Scientist: This site on the VTC domain-containing protein mixes greasy helical side chains with charged ones, so a binder has to cover a nonpolar patch while accommodating the charges around it.

The target sequence is: MNKKLNYRFEMKHKITEADVLALKSRLYPIMKKDENASKDGKYLIRSLYFDTPEDKALLDKLNGVAIREKFRIRFYNNDCSYIRLEKKIKHYNMTSKLSTNLTKKEVINILNNDIEFLKESTNCLLREFYLKLKCERLEAKSIVDYNREAFIYPVGNVRVTIDSDIKTSVNSVDLFNKDLPTISVIDENMTVLEVKYDEFIPDFIKDLIQINKTTSTAVSKYASSRLYI

The starting minibinder, of 80 residues, is: DDDEIRLPYMFYARDGNAVQRGEIRIYKEDFDEEELIEIARLAFEVFAAQYPDADVTVELVDPDGNILARLEDPRPIERR

Backbone model:
């Protein structure tokens, strides 16, 4: 089934640090922490976002286009031994993510416009990335850093993430520079609550996260990074 | 844009009635005709492999609306 692209429902809310403390106290007794998290349950995510010279992905998000996509290269905890190319697909209120590995050398080649190895890959996502780089002149636009804490509940395959300390690069795409100067995005204390689930979310989980009491906004870390660069 | 080649693509879900479509915008000045045909073949191979249970159509369309190439078979195109 082509719907097996693993589409999931996704909701995003901007929350305060006080909301985070209250939320976590309710989540800890019920939900499991992500087994891939570090000792304190958080991990640092650095993402390099790509967009066309015309800013198609940015404008599609700002204009509320229902079917849109974006590409990013992402790694965790400054660990360059595990780097992912990701395509995030939005289809109305559902999302899907395609991903594959890149080496640090391959990423450096991409950033230097040495991309023919992508065309020759056996991996469909890498070949699609080649098409977008080549045909639509896709280019690196911004780096976004944030800390993520994740909670999982098996029924409904529910994943709740809290993304905090969101920062962006200043006129740089120097991805592997751990000392890269960064600034807080437009809302300096922006914390994003993300909720993903397959077909339904149990009502008691909705009560735990109190979705109806938080500000529901169209939230994009990429868009936030571009509005002040 | 009058100077753009377009590569519209469409997906037909065989187990449902959903139709997905998209388009790749191609800058005409970046490619010659042989390169454009190769791009269309690559796009078809990529999307057909990504959606193996769907029928995929890819077209290469010039700025005047003429179809320069059309690929609509889930099998790979072997023209080289």
């Amino acid at each position: 089934m082509n719907k097996k692209l693993n589409y999931r429902f996704e909701m995003k809310h901007k929350i305060t640090e006080a909301d985070v403390l209250a939320l976590k106290s309710r989540l800890y007794p019920i939900m499991k922490k992500d087994e891939n998290a570090s000792k304190d349950g958080k991990y640092l995510i650095r993402s390099l976002y790509f967009d066309t010279p015309e800013d198609k992905a940015l404008l599609d998000k700002l204009n509320g286009v229902a079917i849109r996509e974006k590409f990013r290269i992402r790694f965790y905890n400054n660990d360059c031994s595990y780097i992912r190319l990701e395509k995030k697909i939005k289809h109305y209120n559902m999302t899907s993510k395609l991903s594959t590995n890149l080496t640090k050398k391959e990423v450096i080649n991409i950033l230097n416009n040495d991309i023919e190895f992508l065309k020759e890959s056996t991996n469909c996502l890498l070949r699609e990335f080649y098409l977008k780089l080549k045909c639509e002149r896709l280019e690196a636009k911004s780096i976004v850093d944030y800390n993520r804490e994740a909670f999982i509940y098996p029924v409904g395959n529910v994943r709740v993430t809290i993304d905090s300390d969101i920062k962006t690069s200043v006129n740089s795409v120097d991805l592997f520079n751990k000392d890269l100067p960064t600034i807080s995005v437009i809302d300096e204390n922006m914390t994003v609550l993300e909720v993903k689930y397959d077909e339904f979310i149990p009502d008691f989980i909705k009560d735990l996260i109190q979705i109806n009491k938080t500000t529901s906004t169209a939230v994009s870390k990429y868009a936030s990074s571009r509005l002040y660069i | 844009d009058d100077d753009e080649i377009r590569l519209p693509y469409m997906f037909y879900a065989r187990d449902g009635n959903a139709v997905q479509r998209g388009e790749i915008r191609i800058y005409k000045e970046d490619f010659d005709e042989e390169e454009l045909i190769e791009i269309a073949r690559l796009a078809f191979e990529v999307f057909a492999a990504q959606y193996p249970d769907a029928d995929v159509t890819v077209e290469l369309v010039d700025p005047d609306g003429n179809i320069l190439a059309r690929l609509e078979d889930p099998r790979p195109i072997e023209r080289r």

How do they meet?

Colleague: The binder's first helix and second strand lie against the target from R127 to E136, and an acidic binder loop meets target R137. All structures and binding changes here are computed, not measured. Each step makes replacements in the baseline, the best design so far.

Scientist: Binder F47, in the helix, rests against target E128. What does F47->N do to binding?

Colleague: Decline, and a large one is predicted. The variant has no reliable placement on the target. Small, polar asparagine probably cannot supply the packing of the ring.

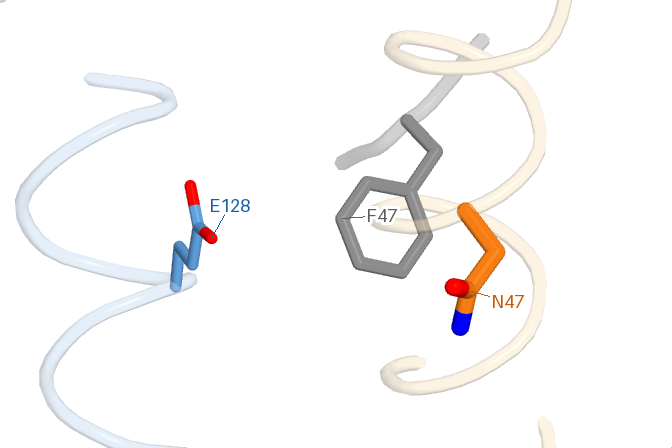
F47->N beside target E128, with the old side chain gray, the new one orange and target residues blue. Throughout, dashed lines are the polar contacts of just the one model drawn; the text counts only contacts that most of the models share.

Scientist: Strand residue R25 makes a backbone hydrogen bond to target E136, and helix residue E45 forms a salt bridge with target R127. Do R25->Y and E45->W improve the binder?

Colleague: It appears not; predicted binding worsens. Y25 keeps the bond and leans on E136, but W45 only grazes R127. The binder shifts, and its L42, F47 and Y51 lose contacts. Trading a charge pair for bulk may hurt, though neither replacement is tested alone.

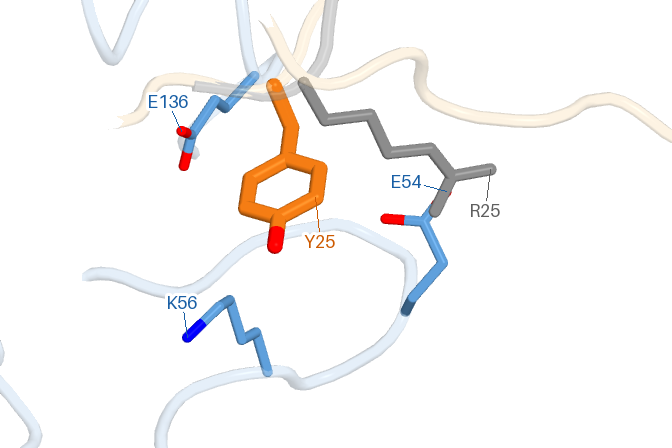
R25->Y with target E54, K56 and E136.

Scientist: In the binder's loops, F31 touches target K134 and C135, while D53 has no regular partner. Would F31->H with D53->E disrupt binding?

Colleague: No, modelled binding looks undisturbed, and the baseline stays. H31 keeps only K134, E53 reaches target K3, and binder F47 leaves target E128. Small gains and losses may cancel.

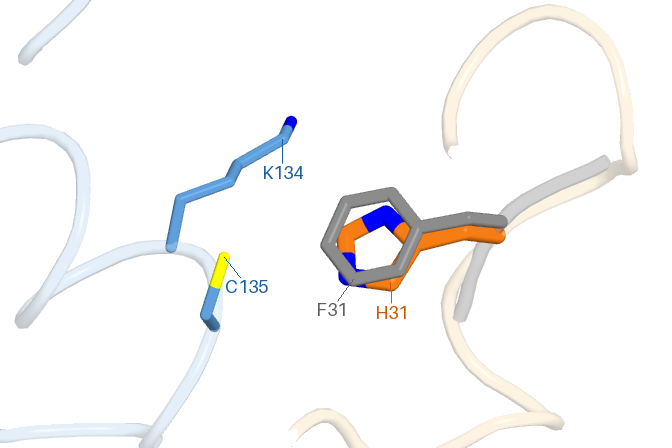
F31->H with target K134 and C135.

Scientist: Binder E29 pairs with target R137, and Q50, in the helix, touches target L98. Does combining E29->H and Q50->V raise, lower or preserve binding?

Colleague: Lowers it, in the prediction. Neither new residue holds a contact, and binder Y27 and F47 lose packing too. The missing salt bridge is a plausible cause, but so is valine's shorter reach.

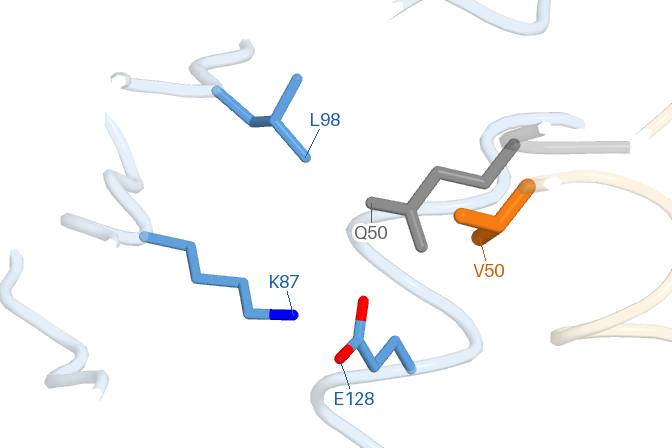
Q50->V with target K87, L98 and E128.

Scientist: Y12, in the binder's first strand, has no lasting target contact, while helix residue V46 sits against target R127, E128 and L131. Suppose I claim Y12->W with V46->Q binds better. Do you agree?

Colleague: I disagree; it is predicted to bind far worse, with no dependable complex. Glutamine may be too long for that niche, or tryptophan may disturb the binder's fold.

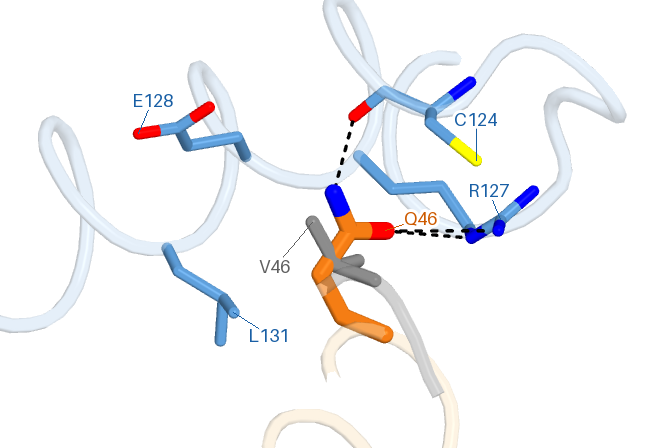
V46->Q with target C124, R127, E128 and L131.

Scientist: E38, on the binder's helix, just brushes target K119. Does E38->R raise binding?

Colleague: It doesn't; computed binding falls. Arginine puts a positive charge near that lysine, and repulsion likely outweighs a new contact between binder A43 and target L131.

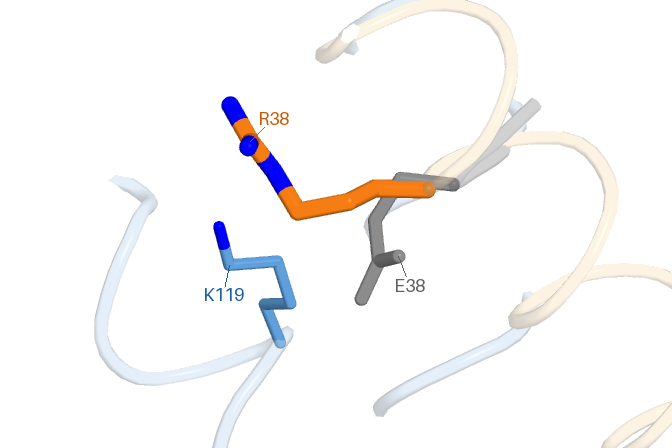
E38->R with target K119.

Scientist: Binder R25 has its backbone bond to target E136, and helix residue L42 covers target Y130 and L131. What change follows R25->K with L42->I?

Colleague: None is predicted. K25 keeps the bond, as suits a main-chain interaction. I42 holds L131 and trades Y130 for target K119. Similar chemistry seems sufficient, although binder I24, F47 and Y51 shed contacts.

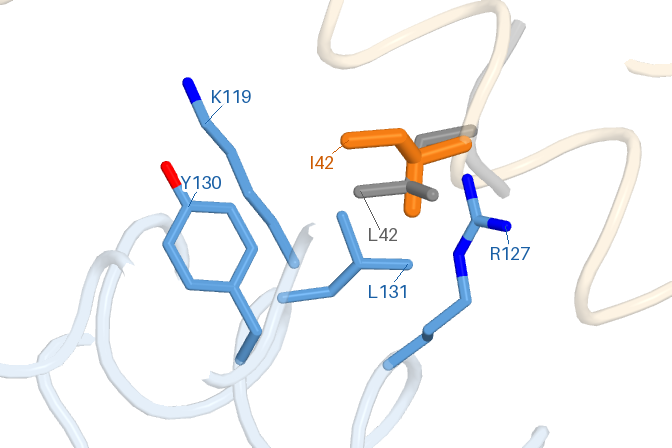
L42->I with target K119, R127, Y130 and L131.

Scientist: I24, on the binder's second strand, lies against target K132, C135 and E136. Is I24->L an improvement?

Colleague: It appears not; expected binding is about the same. Leucine keeps those partners, and both it and binder I39 reach target L131. The two isomers probably cover this patch equally well. The starting design remains the baseline.

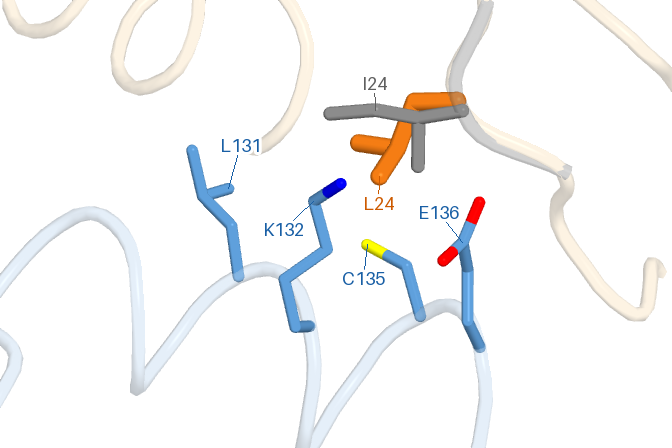
I24->L with target L131, K132, C135 and E136.

Scientist: Binder loop residues E29 and D30 both form salt bridges with target R137. Would E29->S with D30->V disrupt binding?

Colleague: Yes, predicted binding is severely disrupted, and no convincing bound arrangement emerges. Removing both carboxylates presumably costs the loop its hold on the arginine.

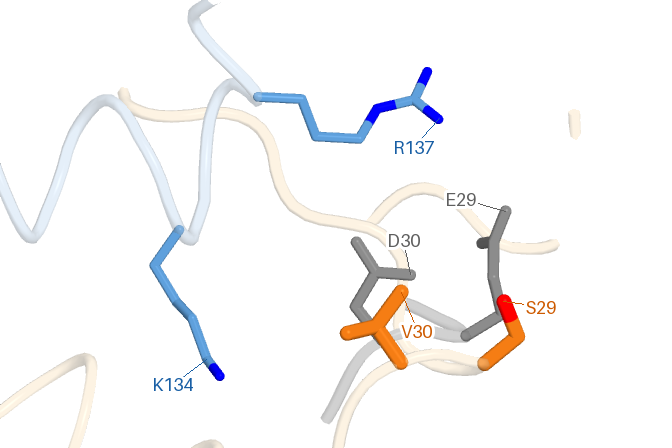
E29->S and D30->V with target K134 and R137.

Scientist: Back to binder F47, against target E128. Does F47->H raise, lower or preserve binding?

Colleague: Lowers it sharply, by prediction. H47 has no stable partner, and the binder shifts, forming other salt bridges but losing its backbone bond to target E136. The E128 contact also vanishes in harmless steps, so phenylalanine may matter more as hydrophobic support for the binder's helix.

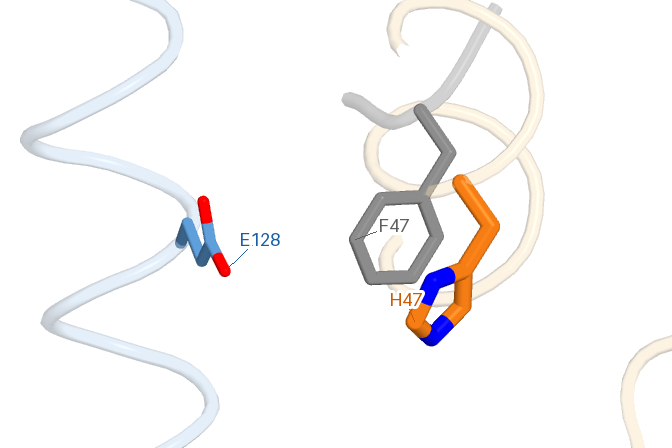
F47->H with target E128.

Scientist: Binder V46 touches target R127, E128 and L131. My claim is that V46->T beats the baseline. Agree or disagree?

Colleague: Agree, it is predicted to bind better and becomes the baseline. T46 nestles against target C124, R127 and E128 and hydrogen-bonds to R127. Binder Q50 also reaches C124, while binder E45 loses its salt bridge. Threonine likely works by keeping valine's compact shape while offering a hydroxyl to polar neighbours.

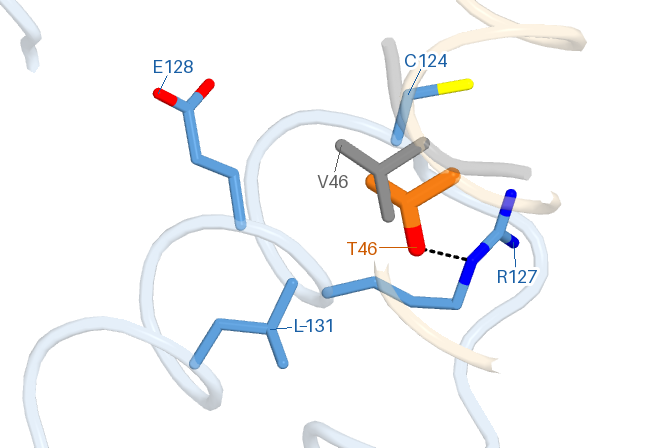
V46->T with target C124, R127, E128 and L131.

Scientist: Binder loop residue G16 has no regular target partner, and helix residue A49 skims target C124 and R127. Say whether G16->A with A49->E raises binding.

Colleague: It doesn't; modelled binding drops steeply. E49 touches C124 and pairs with R127, but the binder moves, losing some I24 packing and the backbone bond to target E136. The new charge pair may pull it out of register, or the loop may need glycine's flexibility.

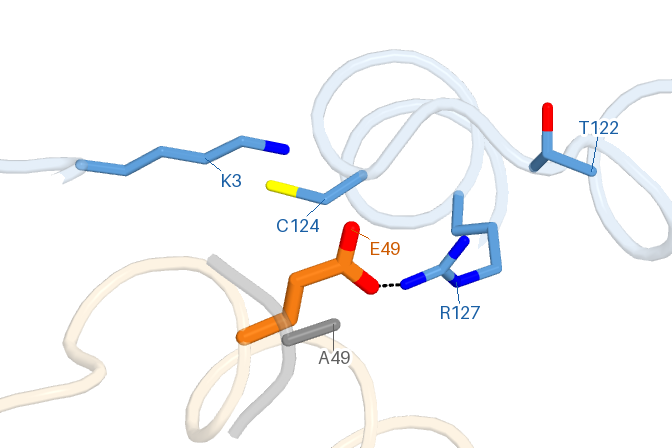
A49->E with target K3, T122, C124 and R127.

Scientist: In this baseline, neither helix residue E38 nor loop residue A54 holds on to the target. A verdict on the effect of E38->N with A54->Y?

Colleague: Improvement, as predicted binding goes, so both join T46 in the baseline. Y54 lies against target L5, while N38 has no firm partner. The ring plausibly adds nonpolar burial, but the pair must share the credit.

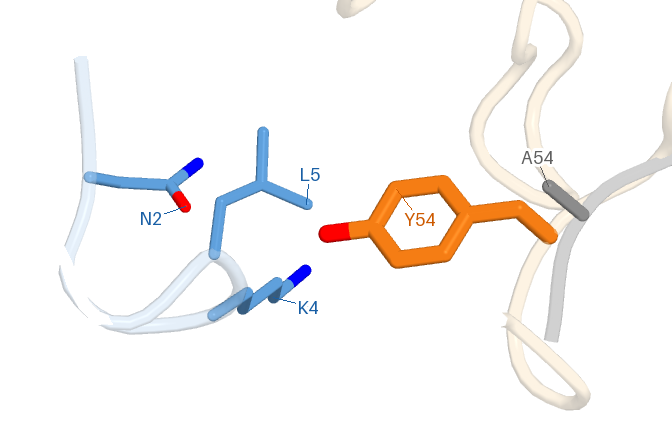
A54->Y with target N2, K4 and L5.

Scientist: I39, on the binder's helix, touches target C135. Does I39->F improve the binder?

Colleague: It appears not; computed binding weakens. F39 spans target L131, K134 and C135, but binder F31 loses its contact with C135. The larger ring may crowd its neighbour.

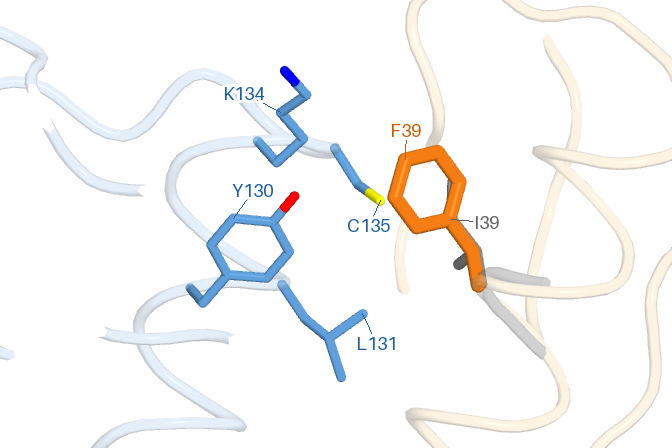
I39->F with target Y130, L131, K134 and C135.

Scientist: Binder T46 sits among target C124, R127 and E128, hydrogen-bonded to the arginine. Would T46->Y disrupt binding?

Colleague: Yes, the predicted loss is large, and the binder cannot be placed with confidence. Tyrosine has a hydroxyl too, but is probably too big, which also fits the earlier glutamine variant.

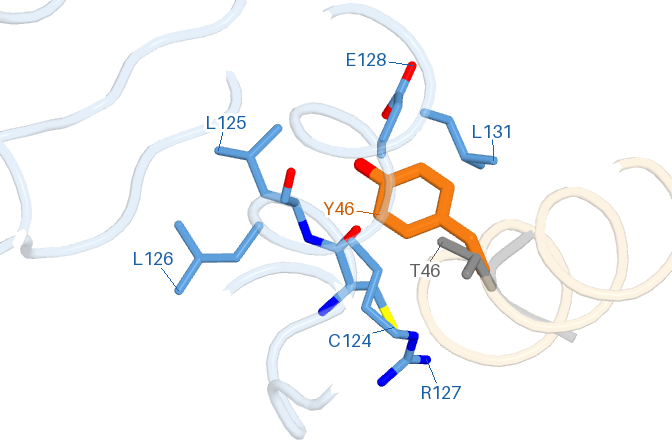
T46->Y laid onto the earlier design's pose, with target C124, R127, E128 and L131.

Scientist: Binder strand residue V19 has no persistent target contact, and E29 pairs with target R137. Does V19->I with E29->W raise, lower or preserve binding?

Colleague: Lowers it, according to the prediction. Neither new side chain settles on the target. The lost salt bridge is the likely cause, since every variant lacking E29 fares worse, although each carries another replacement.

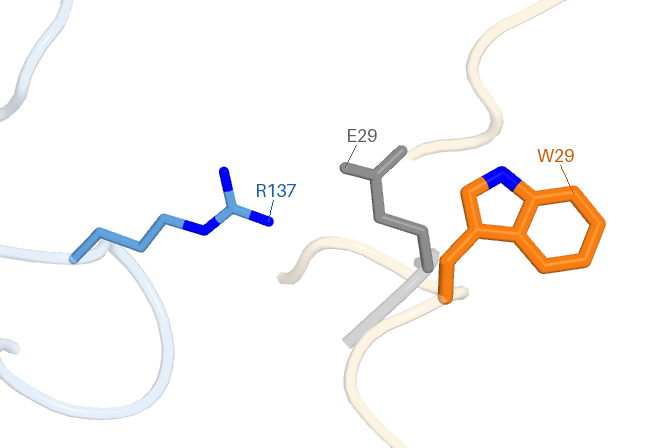
E29->W with target R137.

Scientist: Which design comes out best overall?

Colleague: The one carrying E38->N, V46->T and A54->Y. It is predicted to bind better than the start, with a confidently modelled interface.

Its sequence is: DDDEIRLPYMFYARDGNAVQRGEIRIYKEDFDEEELINIARLAFETFAAQYPDYDVTVELVDPDGNILARLEDPRPIERR

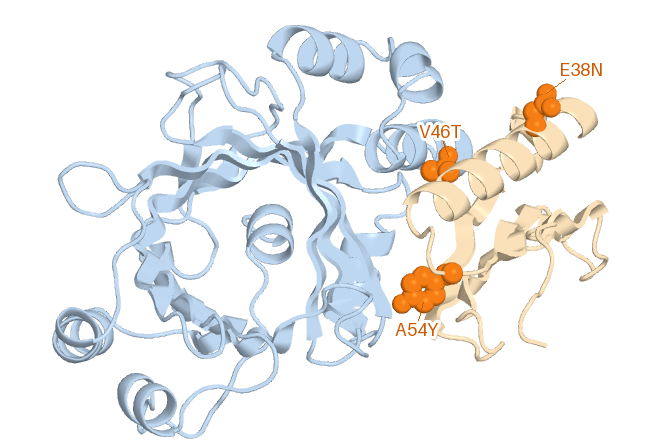
The final complex, with the target pale blue, the binder pale orange and side chains that differ from the start as orange spheres.

Scientist: So what does this target want from a binder?

Colleague: The predictions favor hydrophobic side chains at binder positions 24, 26, 39 and 42, covering the target helix from Y130 to C135, with a ring at 31 alongside. Leucine and isoleucine both appear acceptable at 24 and 42. Around that patch, they favor a backbone bond from position 25 to target E136, Y27 hydrogen-bonded to target E54, and acids at 29 and 30 facing target R137.

On the binder's helix, they favor a small side chain at 46, best of those tried threonine, and phenylalanine at 47. Binder Q20, Y51 and Y54 gather around target L5. They disfavor polar replacements at 47, bulk at 39 or 46, positive charge at 38 and stripping the loop of its acids. Extra contacts bring no predicted gain here when the binder shifts out of position.